Biochemist: The target is a bacterial pilus assembly protein, with this sequence: MQKTIIDSGPLIALFDGSDKYHNKVLNFIKSYKGKLITSWPVITEVSHMLDFNLQVQIDFLKWCEMGGIEVYNITQDEISNIRIMMEKYIDIPMDLANGTLMYIANKEKIKNIVSIDSDFDIYITLKKQSLNNLLKKT

The starting binder is a nanobody, numbered sequentially along its chain: EVQLVESGGGLVQTGGSLRLSCTASGSISNFIFMGWYRQVPGTQYELVAGIFLSGVTYYEDSVKGRFTISRDNAKNTLYLQMNSLKPEDTGMYYCAGLLGFPEAFSWGQGTQVTVSS

Modelled complex:
């Protein structure tokens, strides 16, 4: 079963019909067969950006409960791995949400991402490869 | 594997009305979001109207006040009431819905709406 990391941008776009990326993300979701994985920092960013309607924020969380995405749990002893990565990419930069996604990709050996953010073209996994952004080809 | 089947499209004159229906093969309570999308051939799909499980609705600016989306959970049916139709409303209308894992999305076959001047 395919596993893919998903960033904040696509999730915001999916839950906001006026977002210019809504249709592009919809087309990806229409054809994607597998599990979408994200982190709590990403969930926080999405919730913040959906504050135009508090009930939509709640609906997004309900969709997470229904298995729309899997929220990866990062423990305190894993923070150092993320901090070191953010230090490596300080000049880009790499924010916490992006850092958690790259950490999950390395730990779970995931090669695919769904993101609107071009910074993921720059970040390199432990296998010396950038993540394959599935949204670019849709 | 919830299937969606649209009906109610057709030819109508400017100023007329149509009611689109979308019947699901399973419970529509499994959709966190359902919507009506339209496409004119050669163009991108656009979300015309949507409704979340909570009942929150979305309407594209060009249809506000003229179109009303609603759902009937007991009948597993999504509706789009389209009033004061304009030629610009012409297109293929699709019912679609966002689900959870493992089937993330369901999309119907579409129903044609043609508004003559």

Structural biologist: All structures and changes in binding here are computed, and none has been confirmed by measurement.

Biochemist: The first candidate is I32R/F101Y/F105W. In the binder, CDR1's I32 touches target D59, K62, W63 and M66. In CDR3, F101 meets target M1, K35 and G67, and F105 meets L26, I29 and K30.

Structural biologist: The modelled interaction gets far weaker, with no reliable placement of the binder. Larger side chains may crowd the interface, but no single mutation can be blamed.

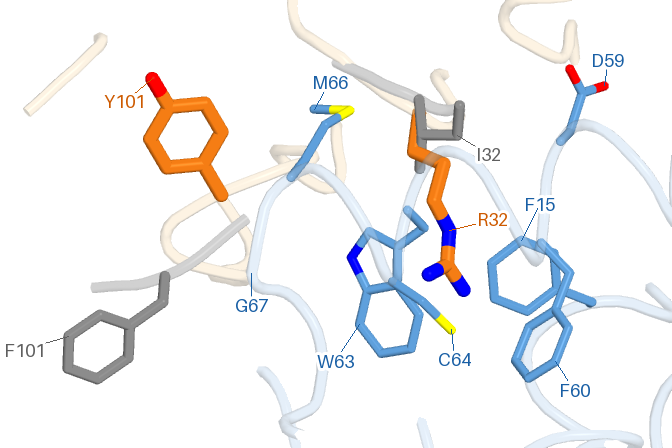
I32R and F101Y, overlaid on the earlier pose near D59, W63 and G67, with old side chains gray, new ones orange and target residues blue. These views use one predicted model apiece and draw its polar contacts as dashes; a bond that most other predictions lack is treated as absent in the text.

Biochemist: What about Y58L/F101H? Y58, in CDR2, rests against target G17 and S18, while F101 also forms a backbone hydrogen bond with G67.

Structural biologist: The predicted effect is negative. Leucine only grazes G17, and histidine keeps the backbone bond but loses K35. Either loss could matter.

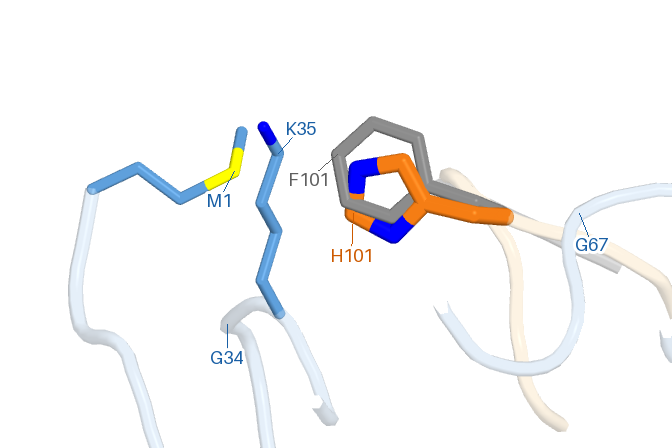
F101H beside target M1, K35 and G67.

Biochemist: And F33M? This CDR1 phenylalanine has no consistent target contact.

Structural biologist: It is predicted to boost binding and becomes the running best. Methionine reaches target L14 and F15, probably because its flexible chain fits a hydrophobic patch that the rigid ring misses.

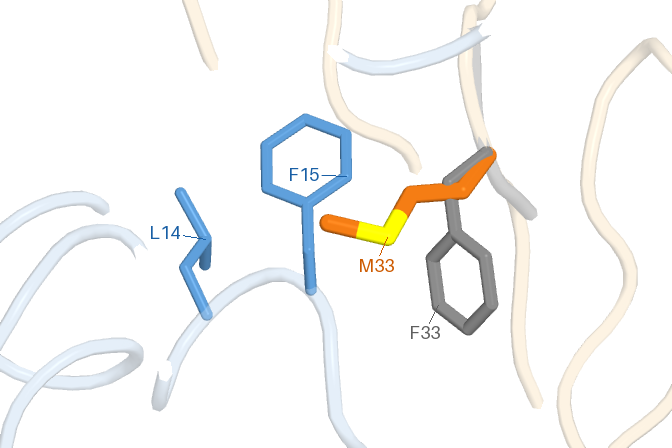
F33M with target L14 and F15.

Biochemist: Next is M33P/F52L/F101G. M33 touches that patch, CDR2's F52 lies against target F15, V56 and D59, and F101 meets M1, G34, K35 and G67.

Structural biologist: Together they are predicted to be very harmful, leaving no dependable pose. All three shrink hydrophobic side chains, and proline and glycine may also disturb the loops.

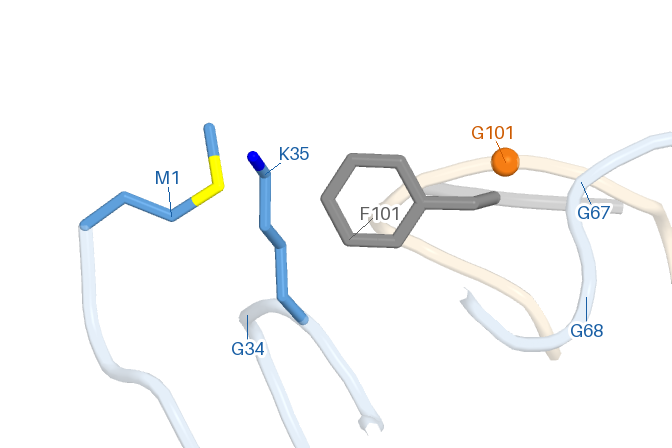
F101G near target M1, K35 and G67.

Biochemist: How does Y58Q fare? In the running best, the tyrosine touches target G17 and S18 and hydrogen-bonds to G17's backbone.

Structural biologist: The modelled interaction gets stronger, so Q58 is carried forward. Glutamine keeps the hydrogen bond without the ring's packing, and binder L47 loses target H22. A slimmer polar group may suit this loop, though the contacts don't explain the gain.

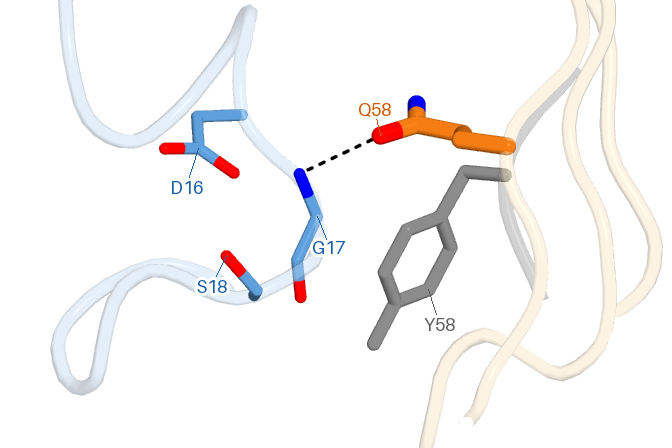
Y58Q alongside target D16, G17 and S18.

Biochemist: Then I32V/F52W/F101H? I32 and F52 adjoin the target helix carrying D59, and F101 touches M1, K35 and G67.

Structural biologist: That is predicted to diminish binding sharply. Valine gains F15 but loses K62 and M66, tryptophan keeps the same partners, and histidine retains only G67. Binder Q58 adds a hydrogen bond to target D16. Resizing the central hydrophobic residues may spoil their fit.

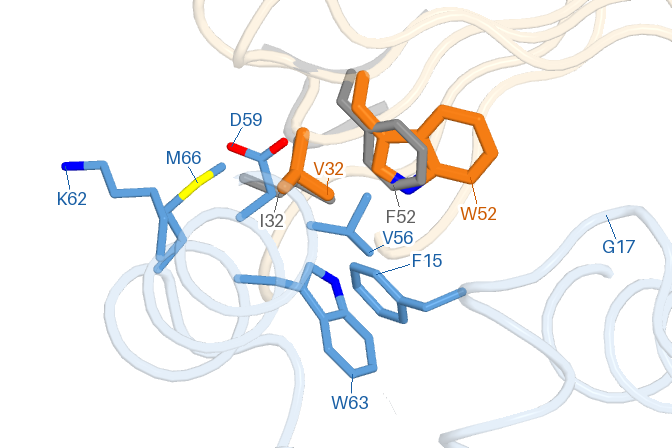
I32V and F52W among target F15, V56, D59 and W63.

Biochemist: What does F101H do alone, with the phenylalanine starting from those same contacts?

Structural biologist: It is predicted to be harmless, without benefit, so F101 stays. Histidine loses target M1 and K35 but keeps G67 and its backbone bond. Those lost contacts seem dispensable, which points toward the accompanying mutations in both earlier F101H candidates.

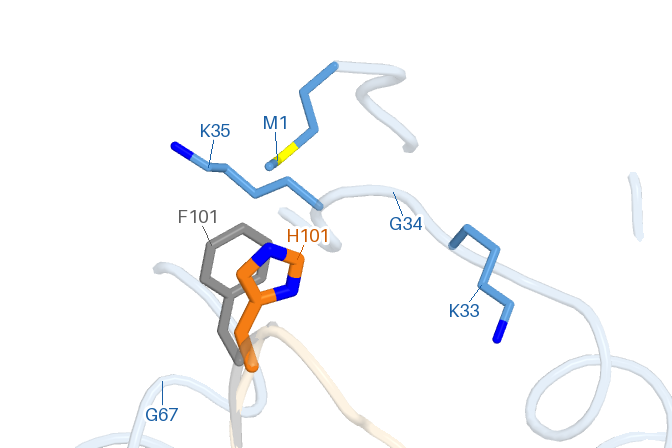
F101H near target M1, K35 and G67.

Biochemist: And L99H? This CDR3 leucine hydrogen-bonds to target W63 through its backbone.

Structural biologist: The modelled interaction is essentially unchanged, and L99 stays. Histidine makes the same bond, so the side chain probably matters little.

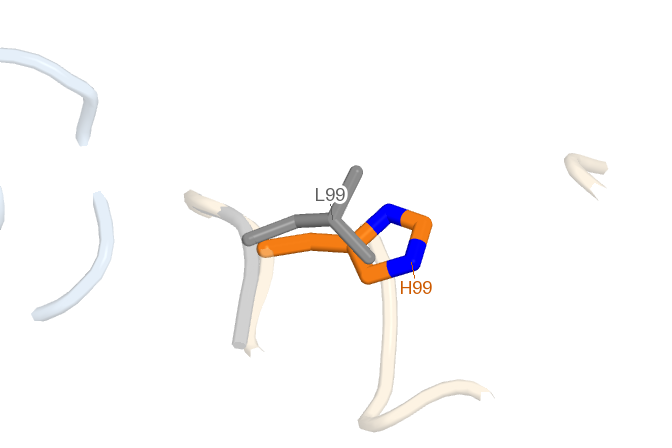
L99H, with no target residue close enough to draw.

Biochemist: Consider F52L/L98Q/F105Y. F52 contacts target F15, V56 and D59; CDR3's L98 contacts L14, F15 and W63; and F105 contacts L26, I29 and K30.

Structural biologist: The predicted effect is strongly negative, and the binder sits differently. L52 moves to target W63 and M66, Q98 touches F15 and hydrogen-bonds to D59, and Y105 merely brushes D59. Weakening the hydrophobic cluster around F15 plausibly unseats the binder.

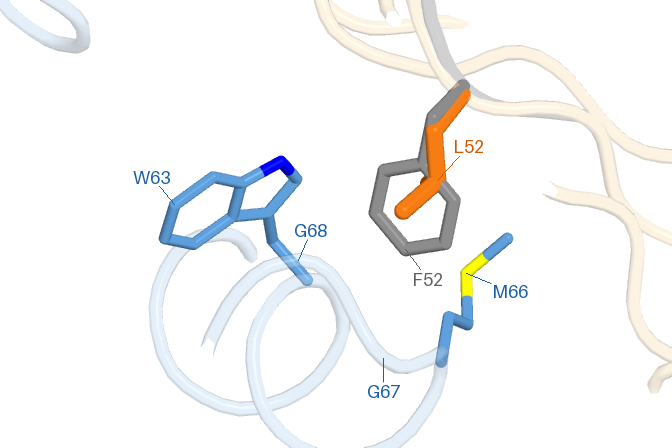
F52L, with the old binder overlaid on the new pose, near target W63 and M66.

Biochemist: What about F101L/F105W? One ring meets target M1, K35 and G67, the other L26, I29 and K30.

Structural biologist: The pair is predicted to be harmful. Leucine touches only G67 and loses the backbone bond, while tryptophan keeps the same partners. The missing bond or the added bulk could be responsible.

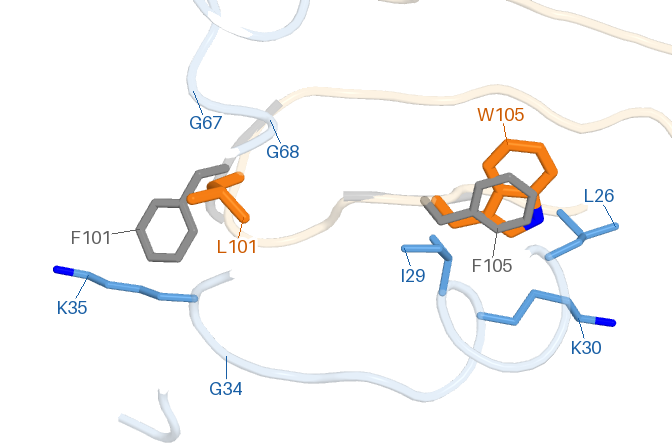
F101L and F105W with target G67, L26, I29 and K30.

Biochemist: Now M33T/F52L/F101G. M33 and F52 flank target F15, and F101 bonds to G67.

Structural biologist: Predicted binding is greatly diminished, with no trustworthy pose. Threonine fares like proline in this combination, so proline's rigidity alone is an unlikely explanation. Lost hydrophobic packing fits both.

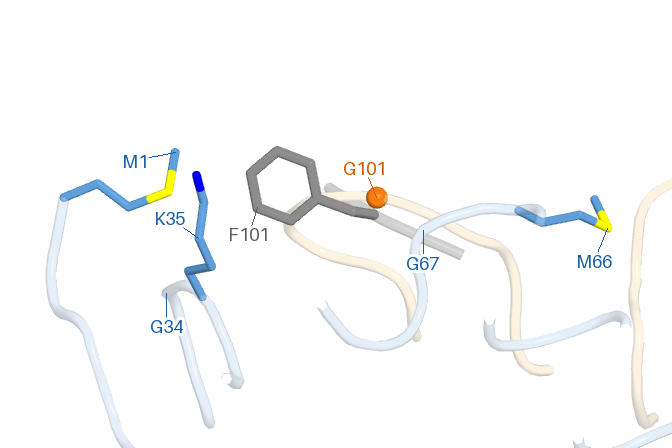
F101G beside target M1, K35 and G67.

Biochemist: And F52L/Q58R? F52 touches target F15, V56 and D59, and Q58 bonds to G17's backbone.

Structural biologist: The modelled interaction becomes much weaker as the binder shifts. L52 lands on target W63 and M66, while R58 touches M66 and bonds to E65's backbone. Framework Y37 and Y45 lose their hydrogen bonds to target H22 and N23. Every candidate with F52L loses the original pose, suggesting that the ring anchors it, though that mutation never appears alone.

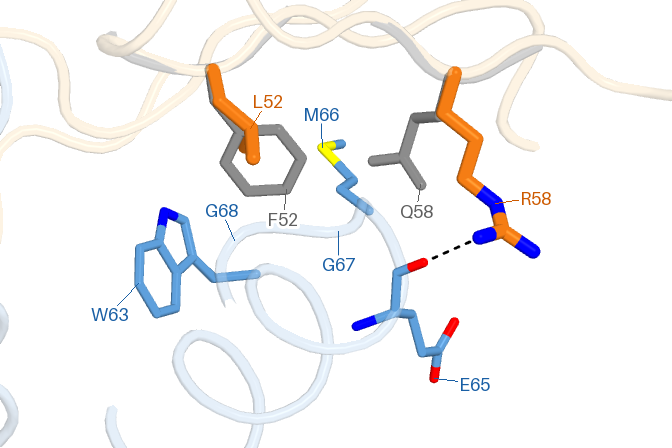
F52L and Q58R, with the old binder overlaid on the new pose, near target W63, E65 and M66.

Biochemist: What of G100M/E103F, in CDR3? G100 only skims target W63 and M66 through G68, and E103 has no stable contact.

Structural biologist: The predicted effect is positive, giving a new running best. M100 lies against target K62, W63 and M66 and forms a backbone bond with G68. F103 nestles among I29, Y32, L36 and W63, while binder F101 trades M1 and K35 for M66. Both mutations probably cover underused hydrophobic surface, so they share the credit.

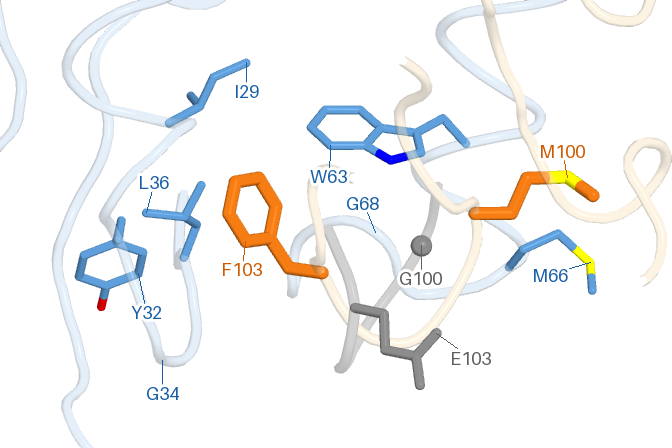
G100M and E103F with target I29, Y32, L36, W63 and M66.

Biochemist: Next, S54R/F103L/F105L. CDR2's S54 touches target Q55 and hydrogen-bonds to D59, F103 occupies that patch, and F105 meets L26, I29 and K30.

Structural biologist: These are predicted to be helpful and all carry forward. R54 hydrogen-bonds to target Q55 and reaches I58, and its backbone and that of binder L53 bond to D59. L103 gives up W63, and L105 gives up I29. Arginine may suit the acidic neighbourhood, and leucines may fit more easily side by side, but their contributions can't be separated.

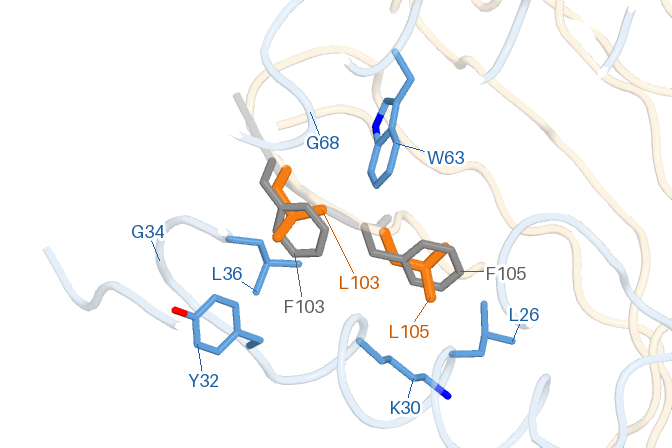
F103L and F105L near target L26, K30, Y32 and L36.

Biochemist: How about I32L? The isoleucine now contacts target F15, D59, K62 and W63.

Structural biologist: The predicted effect is neutral, so I32 remains. Leucine keeps all but K62, which binder L53 picks up, and the backbone bond to W63 passes from binder L99 to M100. An equally sized hydrophobe seems to serve as well.

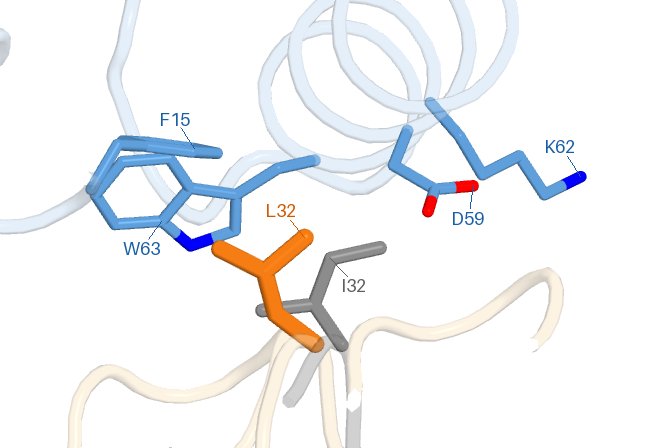
I32L among target F15, D59, K62 and W63.

Biochemist: And R54G/L105E? R54 engages target Q55, I58 and D59, and L105 rests on L26 and K30.

Structural biologist: The combination is predicted to diminish binding severely, and no convincing pose emerges. Glycine removes the side chain that reaches Q55 and I58, while glutamate puts charge beside hydrophobic L26. Either could be costly.

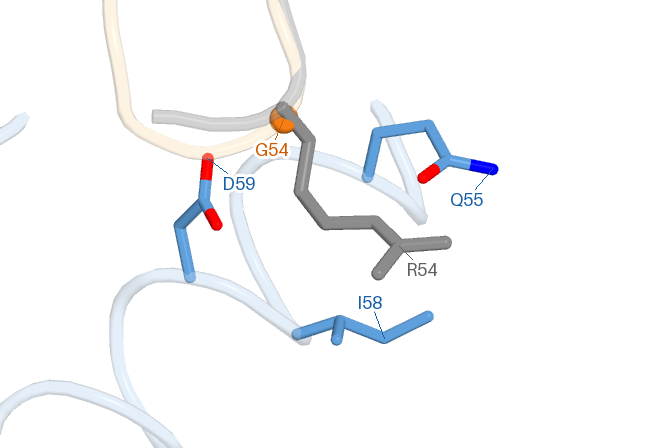
R54G, overlaid on the earlier pose, beside target Q55, I58 and D59.

Biochemist: Which design is best overall?

Structural biologist: The one carrying F33M/S54R/Y58Q/G100M/E103L/F105L, confidently modelled and predicted to bind far more strongly than the start: EVQLVESGGGLVQTGGSLRLSCTASGSISNFIMMGWYRQVPGTQYELVAGIFLRGVTQYEDSVKGRFTISRDNAKNTLYLQMNSLKPEDTGMYYCAGLLMFPLALSWGQGTQVTVSS

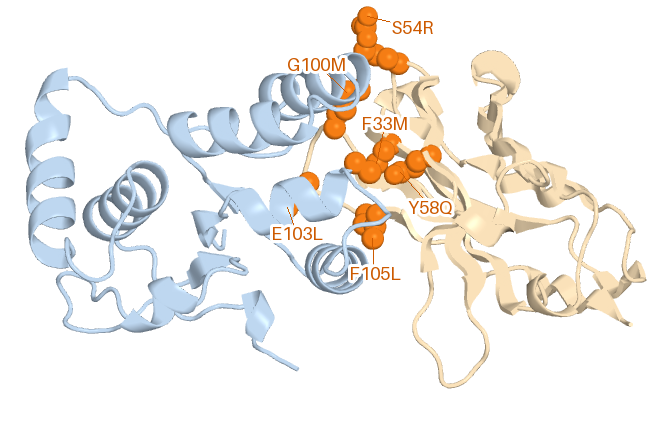
The final complex, target pale blue and binder pale orange, with side chains that differ from the start as orange spheres.

Biochemist: So what does this target want from a binder?

Structural biologist: The predictions favor a hydrophobic centre against target F15 and W63: isoleucine or leucine at binder position 32, methionine at 33, phenylalanine at 52 and leucine at 98. They favor extending it with M100 against target M66, L103 against I29, Y32 and L36, and L105 against L26.

Around that centre, they favor binder R54 near target Q55 and D59, Q58 bonding to G17's backbone, and framework Y37 and Y45 holding H22 and N23. Binder positions 99 and 101 tolerate histidine.

They disfavor shrinking the central hydrophobes, especially F52, adding charge at 32 or 105, and enlarging 52 or 105 to tryptophan. Those warnings come from combined mutations, so each is tentative on its own.